Scientist: The target is a bacterial thioesterase domain-containing protein, with this sequence: MTEPTEAAAGGALPSAFDPAAFMRMTRRYGHGAAVGIRYDAHGADWVQLAFDWKPDLVGEPATGVIASGPILTLMDTATSMAIWAKLDRFIPQATLDLRVDYLRPATPHRTVIGRGQCYRVTRSIAFVRGQAHDGDPADPIAHVVGTFMFLEDRG

The starting minibinder is: SYFLEMMLYIYEHGGVNEEQAKDMYDDLMKSDEISEEQKEVLRKYAHDPSLAMIKLIKYVRSQ

Computed backbone of the complex, before any changes:
């Protein structure tokens, strides 16, 4: 029995990024916990999250209209996670810029859904876009574009 | 698994308040995903969970 000494090179591959697991953690801690953001779905370069209407999120009491802050938090989270989905790994990053165009008020008492997409990654920067809606993706309540900087080498 | 890395990231970037820092400390101490050496860093600062998290971040980065 002659053995080639080393049959395989390398060690275990890095774990793939699991968006649902990340969202379970953020539901307990941080900005996402206060808003009640939950995982909905993801693809190769996009992540979709949602939060339900509740009184604590209202910015205009007379109408029940959701404040802009929860929508910003939703979109910052969804776009940042889309980067990790595209890379299929977790790398610490920071928001450089996230511009939100608020197209119309969210309809009170409806779930808000946000999808973020990472459409380009360079060595140091990731580029994202997304939108939020309250039931009909063809009638968005907000659009976003932005950039993130990686805080560690991508390898 | 990215468990520890994601927890530290969430602490640094996720707007964790003092009550949530306590929850995070407790969850880390219960976890099988971090080493006993890492738990000892946290335990040294059990009186101040926010400080404990900061010290753990520094410890991990010094490795």
């Amino acid at each position: 029995m002659t053995e080639p000494t080393e049959a395989a090179a390398g060690g275990a591959l890095p774990s793939a990024f699991d968006p649902a697991a990340f969202m379970r953690m953020t539901r307990r801690y941080g900005h996402g916990a206060a808003v009640g953001i939950r995982y909905d779905a993801h693809g190769a370069d996009w992540v979709q999250l949602a939060f339900d209407w509740k009184p604590d999120l209202v910015g205009e009491p007379a109408t029940g209209v959701i404040a802009s802050g929860p929508i910003l938090t939703l979109m910052d989270t969804a776009t940042s996670m889309a980067i990790w989905a595209k890379l299929d790994r977790f790398i610490p990053q920071a928001t450089l810029d996230l511009r939100v165009d608020y197209l119309r008020p969210a309809t009170p008492h409806r779930t808000v859904i946000g999808r973020g997409q990472c459409y380009r990654v360079t060595r140091s920067i990731a580029f994202v876009r997304g939108q939020a809606h309250d039931g009909d993706p063809a009638d968005p309540i907000a659009h976003v574009v932005g950039t993130f900087m990686f805080l560690e080498d991508r390898g | 698994s990215y468990f520890l890395e994601m927890m530290l990231y969430i602490y640094e970037h996720g707007g964790v308040n003092e009550e949530q820092a306590k929850d995070m400390y407790d969850d880390l101490m219960k976890s099988d995903e971090i080493s006993e050496e890492q738990k000892e860093v946290l335990r040294k600062y059990a009186h101040d969970p926010s400080l404990a998290m900061i010290k753990l971040i520094k410890y991990v980065r010094s490795q």

Colleague: All structures and binding outcomes here are computed predictions, with none measured.

Scientist: What happens with F3→Y + R61→K?

Colleague: The modelled interaction gets stronger, and this variant becomes the running best. Y3, in the binder's first helix, rests against target M25 just as F3 did. Position 61, in the fourth helix, makes no lasting contact with the target as either residue. The contacts don't explain the gain, and neither mutation can take the credit alone.

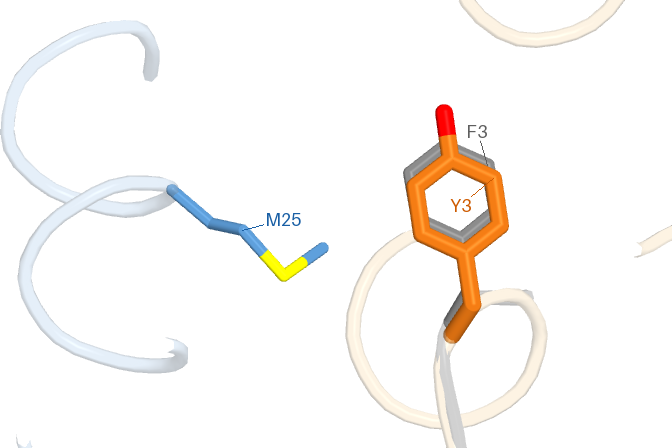
F3→Y beside target M25, with the old side chain gray, the new one orange and the target's residues blue. Here and below, any dashes link polar atoms that lie close in one sampled model; some don't hold up in repeat predictions, and the text doesn't count them.

Scientist: And Y2→L, near the start of the first helix?

Colleague: That is predicted to diminish binding, so Y2 stays. The tyrosine lies against target R89 and F90, while the shorter leucine reaches only F90. Binder D23 also trades its contact with target Y29 for a salt bridge to R28, which apparently doesn't compensate.

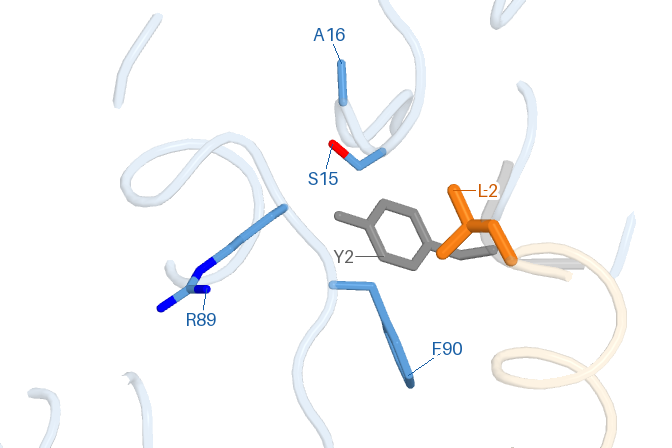
Y2→L with target S15, A16, R89 and F90.

Scientist: What about a charge there, Y2→E?

Colleague: This too is expected to be a weaker binder, and is dropped. Glutamate could in principle pair with target R89, but it touches only F90. Both replacements suggest that tyrosine's broad ring suits this spot better.

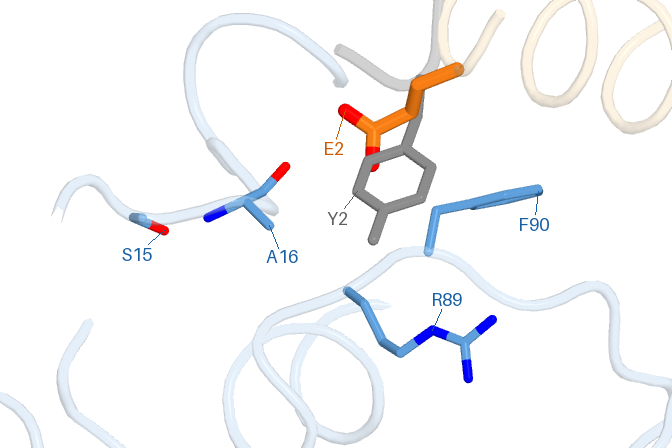
Y2→E with target S15, A16, R89 and F90.

Scientist: Suppose the mutations are Y2→L + D23→E?

Colleague: The modelled interaction is weaker than the running best, so neither is kept. Leucine again misses target R89. In the second helix, D23 sat against target Y29, whereas E23 only grazes R28 and Y29. Binder E5 also loses target F90. Since Y2→L is unfavorable alone, the glutamate's own effect is unclear.

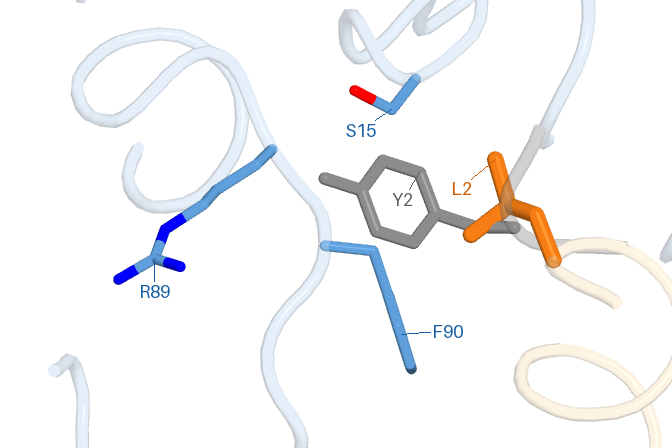
Y2→L, from the variant that also carries D23→E, with target S15, R89 and F90.

Scientist: How does I10→D fare, in the first helix?

Colleague: It is predicted to diminish binding sharply and is discarded. I10 nestles among target F22, M25, T26 and Y29, and with aspartate the binder can't be placed reliably. Burying a charge in that largely nonpolar patch is probably too costly.

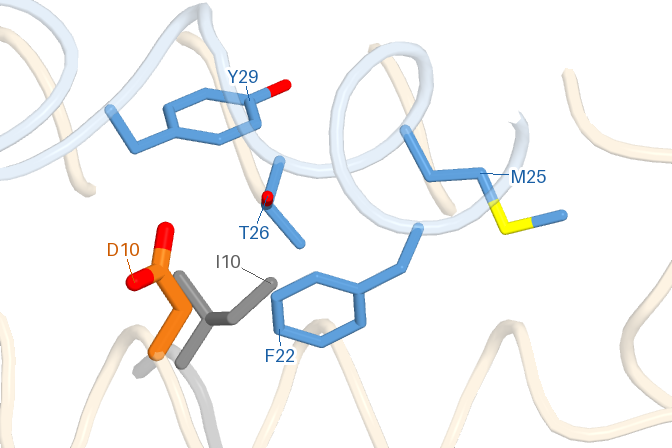
I10→D with target F22, M25, T26 and Y29.

Scientist: And M7→W, one turn earlier?

Colleague: The modelled interaction gets much weaker, so M7 remains. Both side chains touch target M25 and Y29, though binder D23 loses its contact with Y29. That hardly explains so large a drop. Perhaps the rigid, bulky ring fits poorly where flexible methionine can adapt.

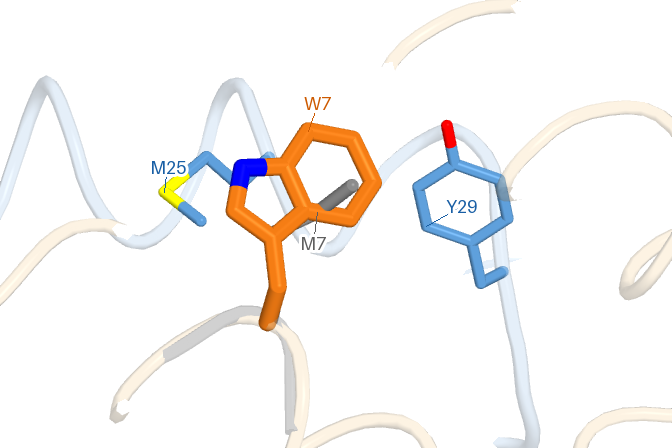
M7→W with target M25 and Y29.

Scientist: What comes of Y2→F + I10→V?

Colleague: That variant is expected to be a far weaker binder and is set aside. It has no dependable bound arrangement, so the new contacts are unknown. The residue beside target R89 and F90 loses a hydroxyl, and the one among F22, M25, T26 and Y29 loses a carbon. Either trim, or both, could be responsible.

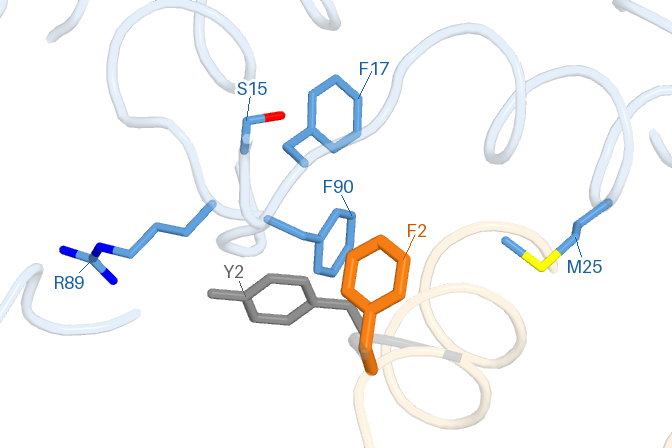
Y2→F, from the variant that also carries I10→V, with target S15, F17, M25, R89 and F90.

Scientist: Does Y3→W change anything?

Colleague: Predicted binding is about the same, and Y3 is retained. Tryptophan leans on target M25 as tyrosine does, so the larger ring seems tolerated without finding another partner.

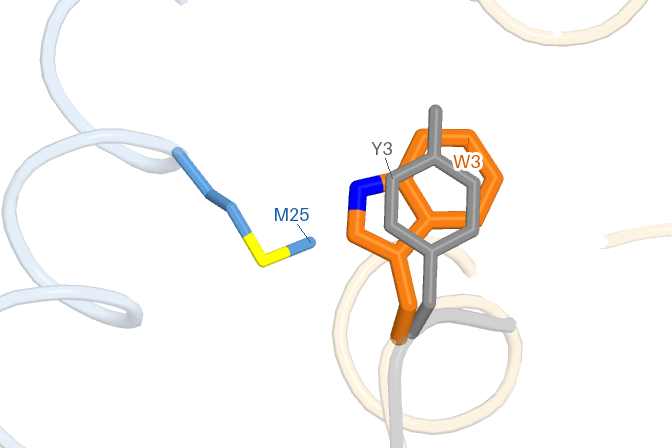
Y3→W beside target M25.

Scientist: What about D27→E, in the second helix?

Colleague: The modelled interaction is essentially unchanged, so D27 stays. Aspartate forms a salt bridge with target R28 and a hydrogen bond with Y29. Glutamate keeps only the bridge, and binder D23 also loses Y29. The charge pairing may be what matters most here.

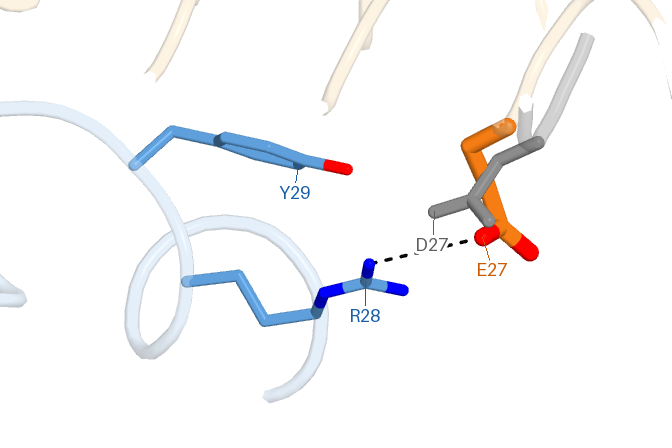
D27→E with target R28 and Y29.

Scientist: And E5→D, back in the first helix?

Colleague: It is predicted to diminish binding and isn't carried forward. Either residue touches target F90, but binder I10 and D23 both lose target Y29. Aspartate is shorter and less favorable in helices, so it may shift how the binder sits.

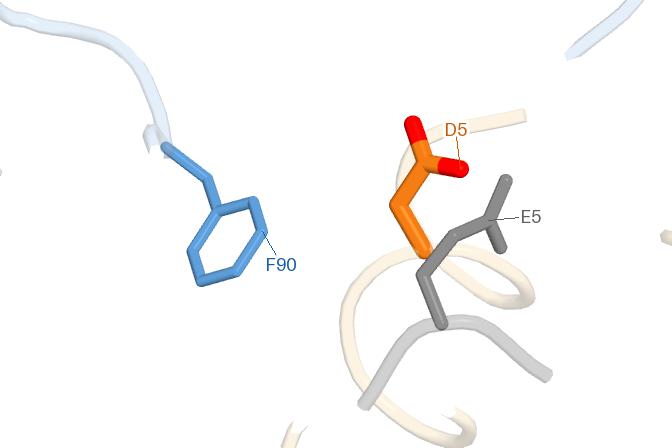
E5→D beside target F90.

Scientist: What does D27→P do?

Colleague: A much weaker binder is expected, leaving the running best as it is. No trustworthy placement on the target emerges. Proline can't reproduce aspartate's bonds to target R28 and Y29, and it probably distorts the second helix too.

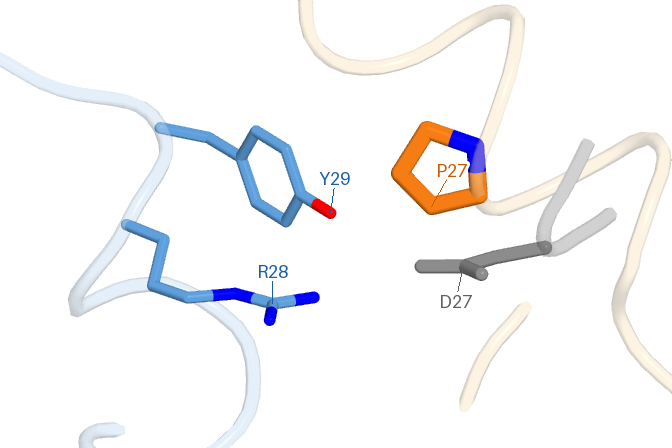
D27→P with target R28 and Y29.

Scientist: How about D23→L, in that same helix?

Colleague: This is predicted to boost binding, and it joins the running best. Aspartate touched only target Y29, while leucine lies against both R28 and Y29. A nonpolar side chain plausibly suits the tyrosine ring and the hydrocarbon stretch of the arginine.

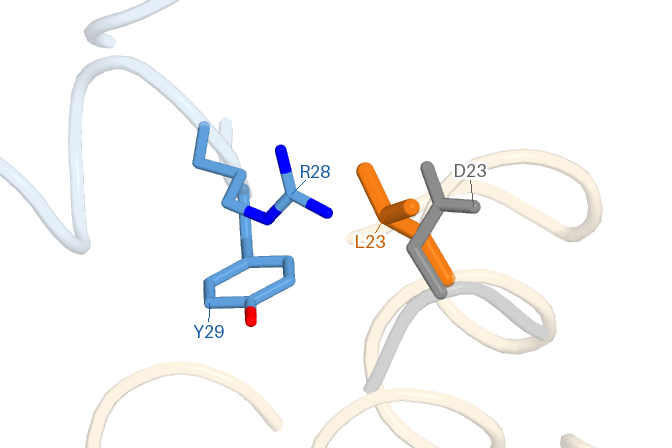
D23→L with target R28 and Y29.

Scientist: And G15→A + M24→G?

Colleague: The modelled interaction gets weaker, so both are dropped. Loop residue G15 brushed target G30 and H31, which alanine no longer does consistently, and binder G14 loses its backbone hydrogen bond to H31. In the second helix, glycine gives up most of M24's contact with target Y29. New contacts from binder Y2 to target S15 and binder Y11 to target Y29 seem not to make up for this. Either mutation could be at fault.

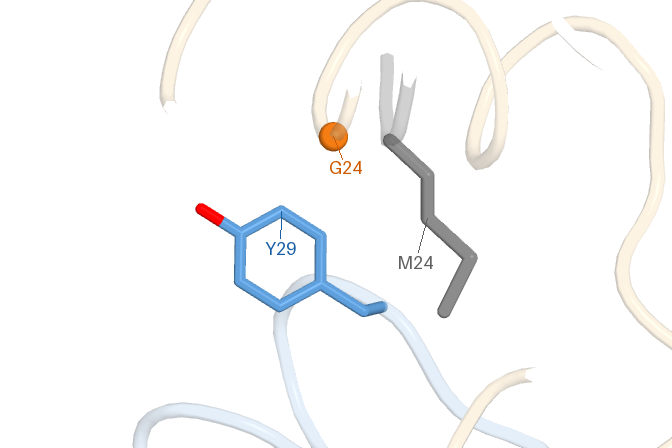
M24→G, from the variant that also carries G15→A, beside target Y29.

Scientist: What happens with M6→Y, in the first helix?

Colleague: It is expected to be a stronger binder and becomes the running best. Tyrosine meets the same target residues as methionine: F17, F22, M25 and F90. Its ring may fit this aromatic cluster better, although the contacts alone don't show why. Binder Y2 meanwhile loses target A16, R89 and F90, so those contacts appear dispensable with Y6 present.

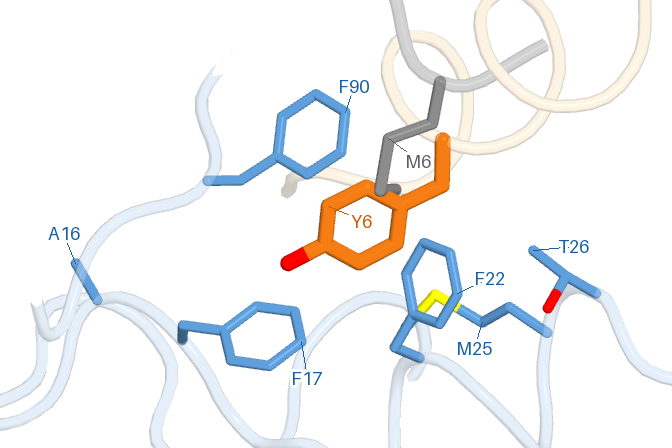
M6→Y with target A16, F17, F22, M25, T26 and F90.

Scientist: And P49→G, in the fourth helix?

Colleague: Predicted binding holds about level, and P49 stays. Neither residue engages the target consistently, which fits the lack of an effect.

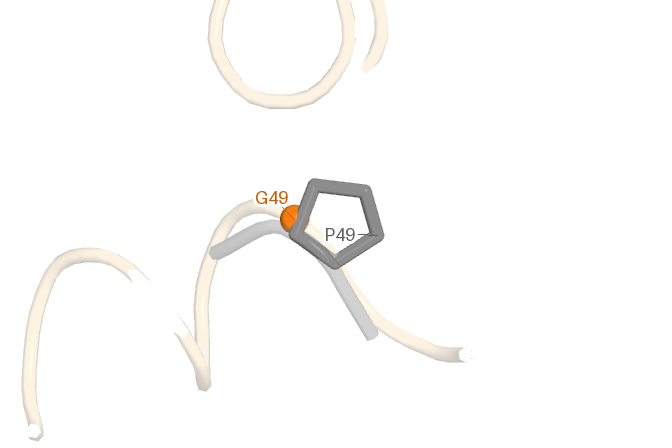
P49→G, with no target residue near enough to be drawn.

Scientist: What about Q20→D, in the second helix?

Colleague: The modelled interaction gets stronger, and the mutation is kept. Aspartate preserves glutamine's contact with target Y29 and its hydrogen bond to the G30 backbone, though it no longer presses against G30. A shorter, charged side chain might hold that bond more firmly, but no new contact accounts for the gain.

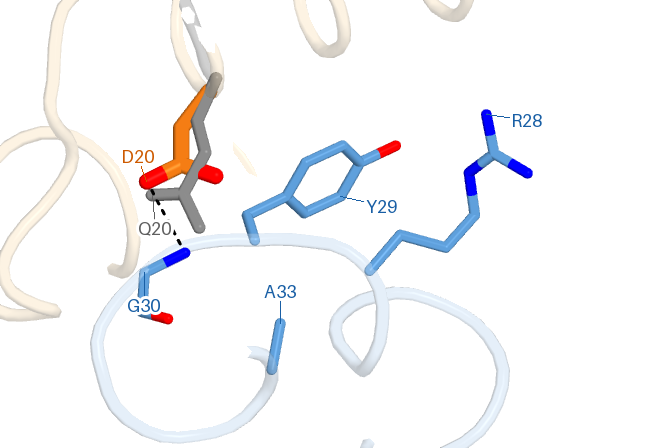
Q20→D with target R28, Y29, G30 and A33.

Scientist: Which design is best overall?

Colleague: The one carrying F3→Y + M6→Y + Q20→D + D23→L + R61→K. It is expected to be a much stronger binder than the starting design, and its interface is modelled with confidence.

Its sequence is: SYYLEYMLYIYEHGGVNEEDAKLMYDDLMKSDEISEEQKEVLRKYAHDPSLAMIKLIKYVKSQ

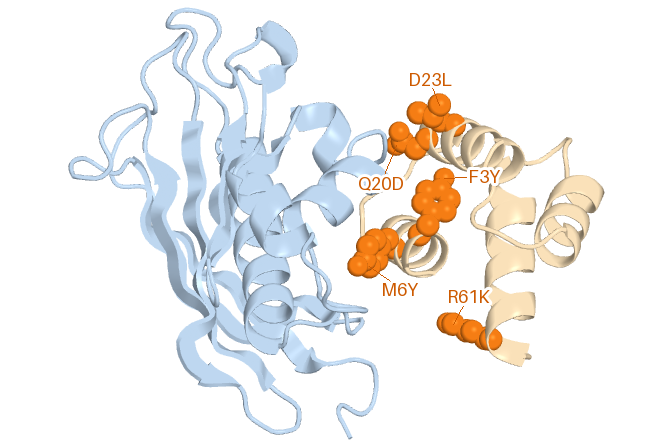
The final complex, with the target pale blue, the binder pale orange and side chains that differ from the start as orange spheres.

Scientist: So what does this target want from a binder?

Colleague: The predictions favor a first helix rich in aromatic and nonpolar side chains. Binder Y6 sits among target F17, F22, M25 and F90, and I10 meets F22, T26 and Y29. A ring at binder position 3 covers target M25, with flexible M7 against Y29. Binder Y2 hydrogen bonds to the target's S15 backbone. Binder Y9, never varied, touches target W84, F90 and P92 and bonds to the Q93 backbone.

Along the target's loop from R28 to H31, they favor mixed chemistry: nonpolar binder L23 and M24 against Y29, an acid at position 27 for R28, and hydrogen bonds from binder D20 and G14 to the backbones of G30 and H31.

They disfavor leucine or glutamate at binder position 2, aspartate at 5 or 10, tryptophan at 7 and proline at 27. The pairs Y2→F + I10→V and G15→A + M24→G are also best avoided, though the individual mutations remain untested.